# Nanobody substitutions against an HPt domain-containing protein

The binder covers a helical surface of an HPt domain-containing protein from Chloroflexota, where many acidic side chains lie among small or aliphatic residues and a few basic ones. The target sequence may represent just one domain of the protein, and the binder is a 118-residue nanobody (VHH). All structures here are models, and every binding effect is a prediction drawn from them.

Target sequence: MADGRELIEEVVAVLGELPERVGAVEGPYTADQRAELDEILESANKWAGMCRKKQWLRGAEGTGMAQGCLDAARRLRGSLDQPTVAIEHAADVAAQLERLARLLATKSTVMT

Starting nanobody: QVQLQESGGGLVQAGGSLRLSCAASGYPISLYVMGWYRQAPGKEREFVAAIDRFGDTDYADSVKGRFTISRDNAKNTVYLQMNSLKPEDTAVYYCAAALLSDRPPRYWGQGTQVTVSS

Numbering is sequential along each chain and follows no antibody scheme. Substitutions are always in the binder, and each trial is compared with the parent, the best design up to that point.

## Trial 1: P28T, I29F and L100I

In CDR1, P28 and I29 have no steady target contact, while L100 in CDR3 rests against target I40 and S43. The triple variant outperforms the starting design in silico and becomes the parent.

T28 grazes target E88, F29 makes no steady contact, and I100 retains I40. Binder R103 no longer lies near the like charge of target K46. That relief may help, but this trial cannot divide the credit among the substitutions.

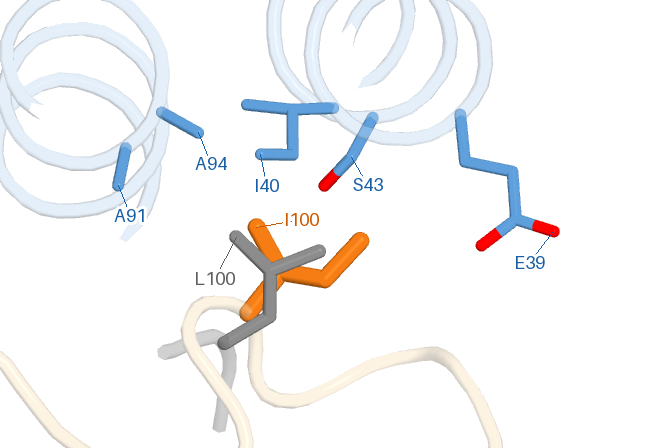
L100I near target E39, I40, S43, A91 and A94, with the old side chain gray, the new one orange and target residues blue, as in all close-ups. These views use one predicted model apiece and draw its polar contacts as dashes; the text counts only contacts that most of the models share.

## Trial 2: I100F

The parent's I100 lies against target I40. Phenylalanine here is computed to be strongly unfavorable.

The variant cannot be placed on the target with confidence. The aromatic ring is probably too bulky for a space that accommodates an aliphatic side chain.

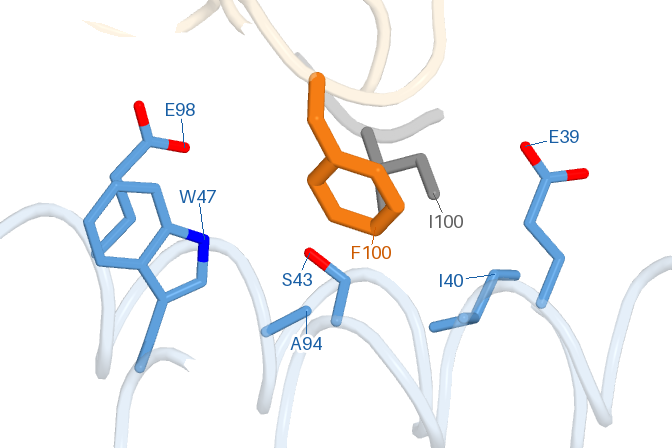
I100F with target E39, I40, S43, W47, A94 and E98.

## Trial 3: D102N

D102 in CDR3 hydrogen-bonds to target S43 and forms a salt bridge with target K46. With asparagine, the modelled interaction gets much weaker.

The pose shifts, and N102 holds no steady contact. Because the two side chains are nearly the same size, the negative charge appears to be what anchors this part of the loop.

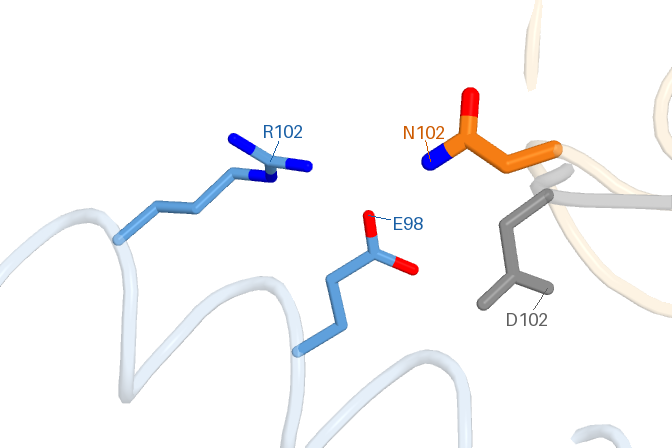
D102N with target E98 and R102, the old binder superposed on the new pose.

## Trial 4: R53Y

R53 in CDR2 forms a salt bridge with target D92, hydrogen-bonds to the backbone of A91 and touches A95. The tyrosine variant is far inferior by the score.

Y53 still contacts A95 and hydrogen-bonds to D92, but the salt bridge and backbone bond are gone. A neutral hydroxyl seems a poor replacement for arginine's charged group.

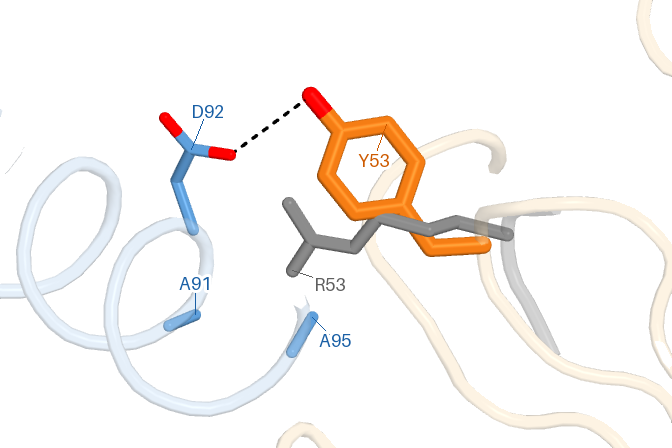
R53Y beside target A91, D92 and A95.

## Trial 5: Y32L

Y32 in CDR1 has no steady contact with the target. The leucine variant is expected to be a stronger binder and becomes the parent.

L32 makes no steady contact either. However, binder Y27 gains a hydrogen bond and close contact with target E36 and reaches I87, while binder F54 loses target Q96. The benefit is probably indirect, with the smaller side chain letting CDR1 settle differently.

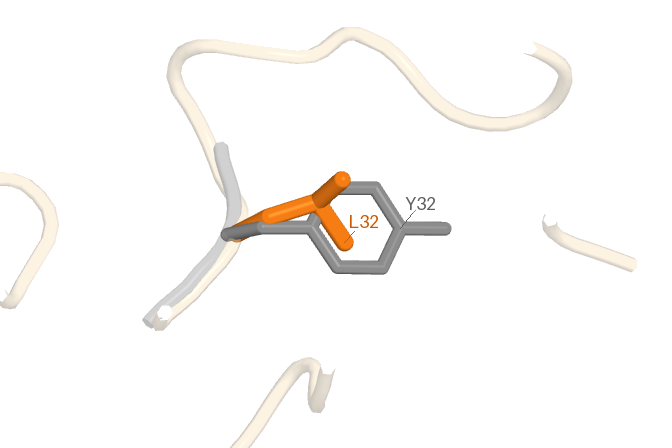
Y32L, with no target residue near enough to be drawn.

## Trial 6: Y107H

Y107 in CDR3 lies against target E36 and hydrogen-bonds to it. Histidine underperforms the parent in silico.

H107 only brushes E36, and binder R106 loses its salt bridge to the same glutamate. The shorter side chain probably cannot match the reach of the tyrosine hydroxyl.

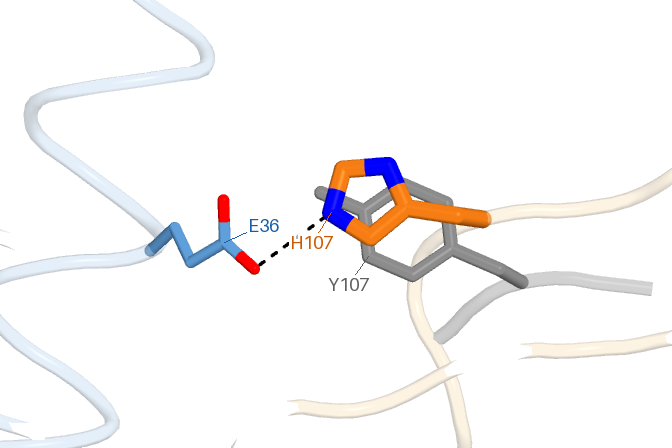
Y107H beside target E36.

## Trial 7: Y27W, R53S and L99M

Y27 hydrogen-bonds to target E36 and touches T84, I87 and E88. R53 engages target A91, D92 and A95, and L99 in CDR3 contacts target I40 and A91. Together, the substitutions are computed to be highly unfavorable.

W27 loses E36, and S53 keeps only a glancing contact with A95. M99 extends to I87 and E88, while binder Y107 no longer nestles against E36. The lost polar bonds may outweigh methionine's wider reach, though no substitution is isolated.

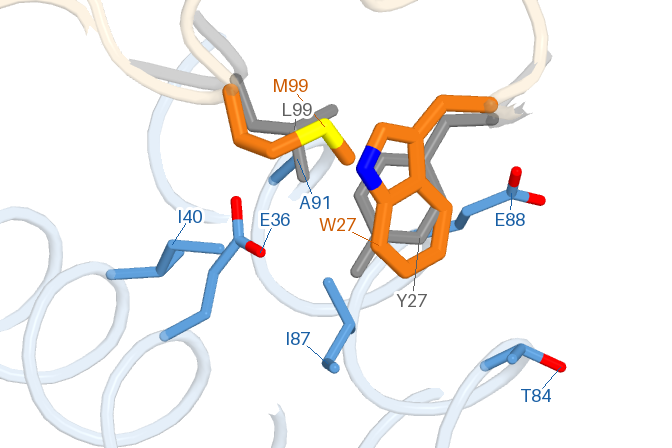
Y27W and L99M with target E36, I40, T84, I87, E88 and A91.

## Trial 8: F54V, S101D and R106S

F54 in CDR2 rests on target A95 and R99. In CDR3, S101 hydrogen-bonds to target E98, and R106 forms salt bridges with target E36 and E39. This variant is expected to be a much weaker binder.

No reliable pose emerges. Valine offers less surface, aspartate could repel E98, and serine removes a positive charge from an acidic patch, so any of them could be responsible.

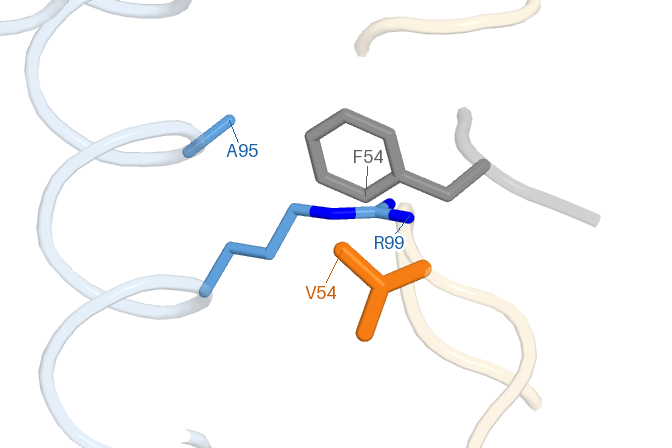
F54V near target A95 and R99.

## Trial 9: L31R

L31 in CDR1 lies against target E88. The arginine variant is superior by the score and becomes the parent.

R31 contacts both E88 and D92 and forms salt bridges with them, although binder R106 loses its bridge to target E36. These acids sit a helical turn apart, a spacing that appears to suit a long, positively charged side chain.

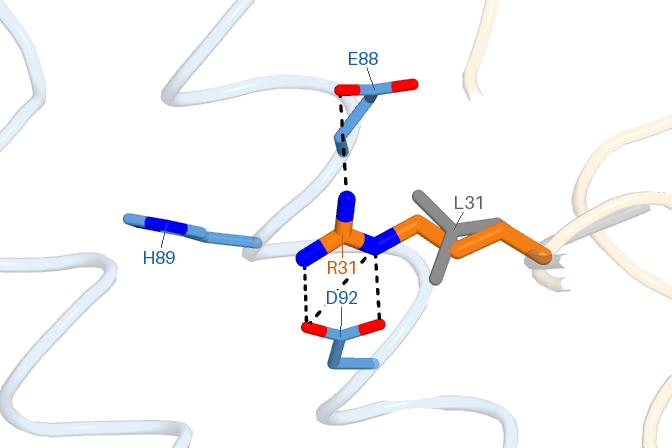
L31R with target E88, H89 and D92.

## Trial 10: Y27W, T28H and R53L

Y27 spans target E36, T84, I87 and E88, while T28 hydrogen-bonds to E88 through side chain and backbone. R53 holds its salt bridge to target D92 and its bond to the A91 backbone. The combination underperforms the parent in silico by a wide margin.

The pose shifts, leaving W27 on I87, L53 on A95 and H28 scarcely reaching E88. Binder R31 moves against A91 and lies less closely on E88. The loss of polar anchors in both CDR1 and CDR2 is a plausible joint cause.

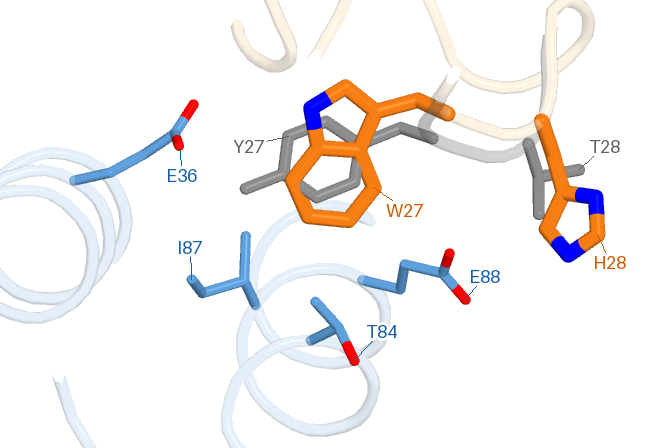
Y27W and T28H with target E36, T84, I87 and E88.

## Trial 11: R53M

R53 lies along target D92 and A95, pairing with the D92 charge and bonding to the A91 backbone. The modelled interaction becomes far weaker with methionine.

M53 retains only A95. Gains elsewhere, including a salt bridge from binder D56 to target R99, do not compensate. As with tyrosine, the result suggests that this position needs arginine's charge and hydrogen bonding as well as its length.

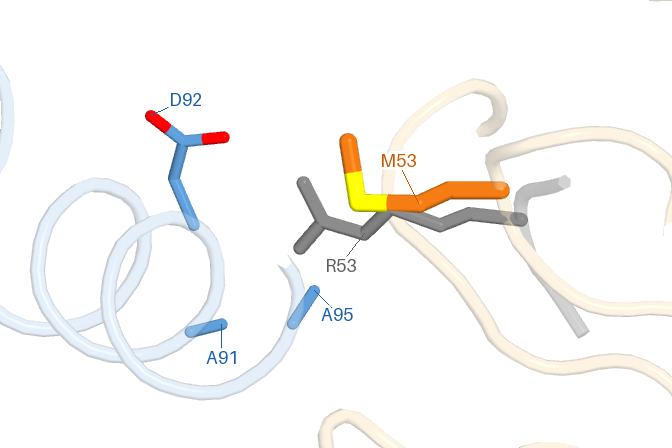
R53M beside target A91, D92 and A95.

## Trial 12: I100N

I100 sits against target E39, I40 and S43. Asparagine is far inferior by the score.

The models yield no trustworthy placement of the binder. A polar amide is presumably a poor partner for I40. Taken with the phenylalanine result, this suggests that both size and hydrophobicity matter here.

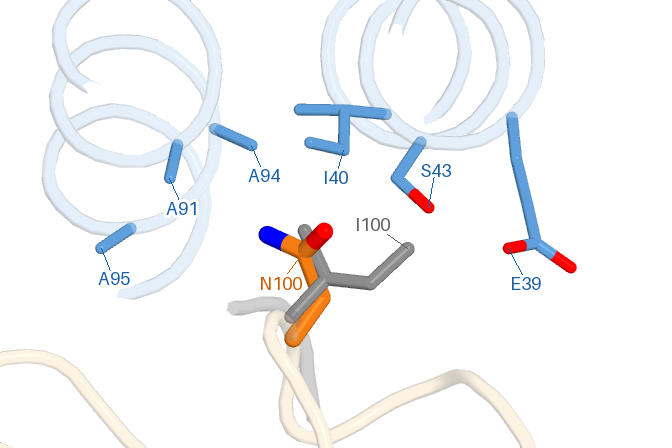
I100N with target E39, I40, S43, A91, A94 and A95.

## Trial 13: L99I, S101T and D102N

Binder L99 touches target I40 and A91, and S101 hydrogen-bonds to target E98. Binder D102 bonds to target S43 and W47 and pairs with K46. Much weaker binding is expected of this variant.

Its pose is uncertain. D102N alone was strongly unfavorable in an earlier parent and could account for the result, so little can be said about the two β-branched replacements.

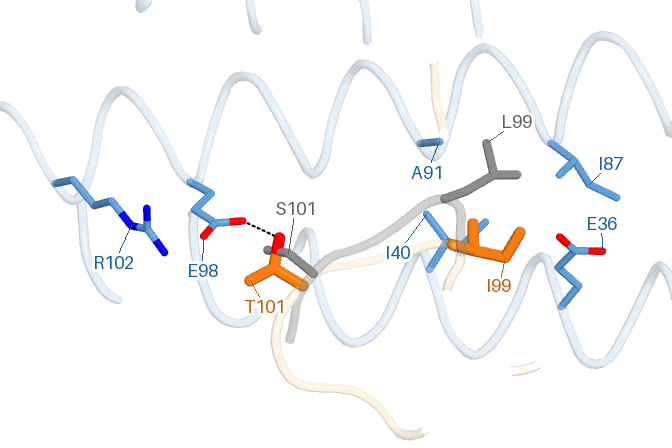
L99I and S101T with target E36, I40, I87, A91, E98 and R102.

## Trial 14: L99D

Binder L99 contacts the nonpolar target residues I40 and A91. Aspartate is computed to be very unfavorable.

No dependable complex is obtained. The substitution would put a negative charge on a hydrophobic patch bordered by acids, probably losing nonpolar contact and adding repulsion.

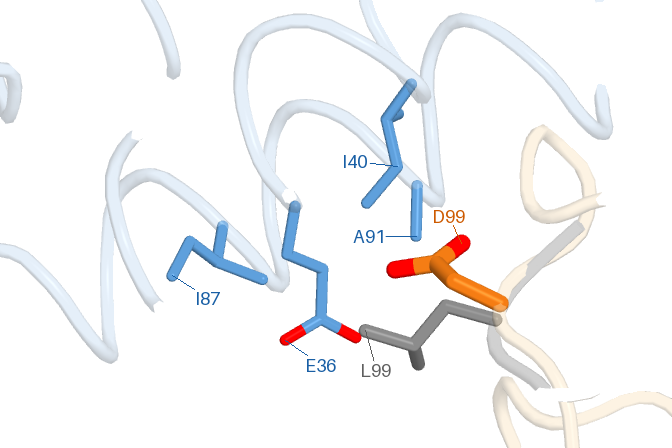
L99D, superposed on the earlier design's pose, with target E36, I40, I87 and A91.

## Trial 15: R31S

R31 forms salt bridges with target E88 and D92. With serine, the modelled interaction gets weaker.

S31 has no steady contact, and binder R103 again approaches the like charge of target K46. Serine is short and neutral, which supports the inference that arginine helps by reaching the acidic pair.

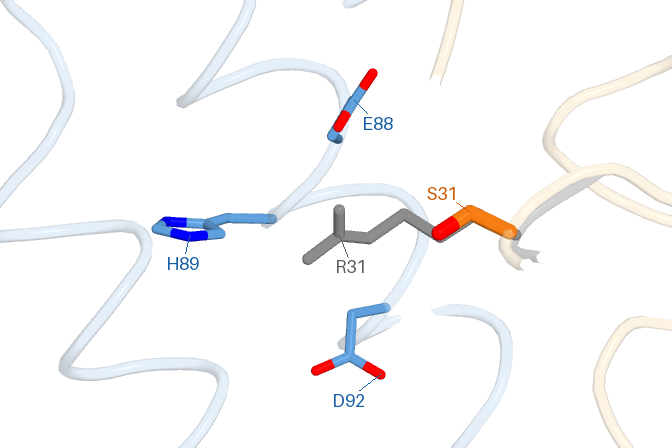
R31S with target E88, H89 and D92.

## Trial 16: T28P, R53Y and I100L

T28 hydrogen-bonds to target E88, R53 engages A91, D92 and A95, and I100 touches E39, I40 and S43. The variant greatly underperforms the parent in silico.

P28, which can donate no hydrogen bond, loses E88, and neighboring Y27 loses target E36 and T84. L100 keeps the same partners. Y53 gives up D92 and bonds to target E98, while binder D52 gains a salt bridge to target R102. R53Y was very costly alone and probably contributes here.

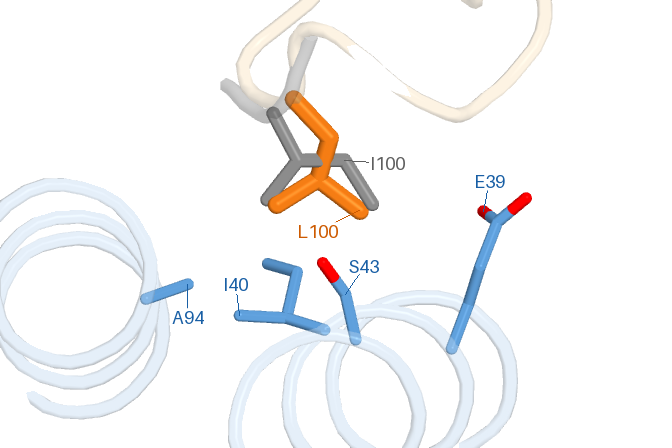
I100L with target E39, I40, S43 and A94.

## Trial 17: Y27K

Y27 hydrogen-bonds to target E36 and lies across T84, I87 and E88. The lysine variant is expected to be a weaker binder.

K27 finds no steady partner despite the nearby acids. Binder T28 loses its hydrogen bonds to E88, and Y107 its bond to E36. Tyrosine's ring and hydroxyl seem to position this edge of the interface in a way that a flexible cation does not.

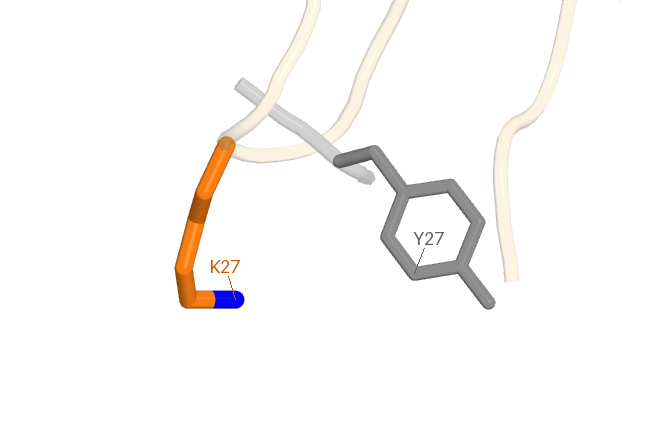
Y27K, with the old binder superposed on the new pose and no target residue near enough to be drawn.

## Trial 18: I100L

I100 contacts target E39, I40 and S43. Leucine is inferior by the score.

L100 touches the same residues, so its own contacts do not explain the difference. Binder R103, however, moves against S43 and close to target K46. Isoleucine's branching may hold CDR3 so as to avoid this repulsion, consistent with trial 1.

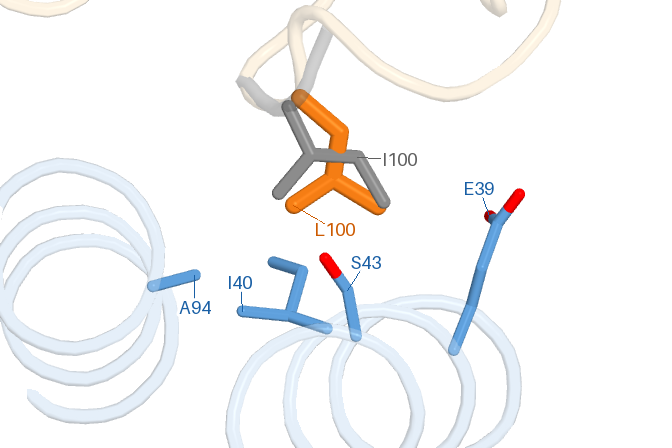
I100L beside target E39, I40, S43 and A94.

## The resulting design

The best design is the one from trial 9, carrying P28T, I29F, L31R, Y32L and L100I. It far outperforms the starting nanobody in silico, and its interface is predicted with confidence.

Final sequence: QVQLQESGGGLVQAGGSLRLSCAASGYTFSRLVMGWYRQAPGKEREFVAAIDRFGDTDYADSVKGRFTISRDNAKNTVYLQMNSLKPEDTAVYYCAAALISDRPPRYWGQGTQVTVSS

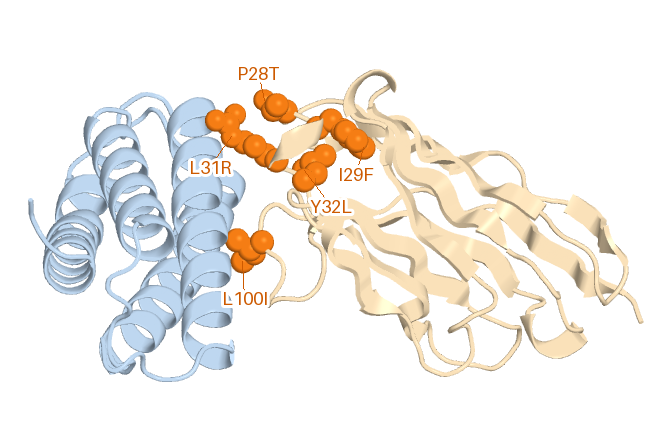
The whole final complex, with the target pale blue, the binder pale orange and side chains that differ from the start shown as orange spheres.

## What the target wants from a binder

The predictions favor charges matched to their local partners. Arginines at binder positions 31 and 53 serve target E88 and D92, while aspartate at binder position 102 meets target K46, S43 and W47. Around target I40, they favor aliphatic side chains, with leucine at binder position 99 and isoleucine at 100.

Tyrosines at binder positions 27 and 107 are favored for hydrogen bonding to target E36, and leucine at 32 appears to help indirectly. Binder T28, F54, S101 and R106 also contact the target, but were changed only in combinations, so their individual importance is unresolved.

The predictions argue against neutralizing binder positions 31, 53 or 102, placing an acid at 99, or putting an aromatic or polar residue at 100. They also suggest keeping binder R103 away from target K46. Although the surface is acidic, positive charge is not favored everywhere, as lysine at binder position 27 shows.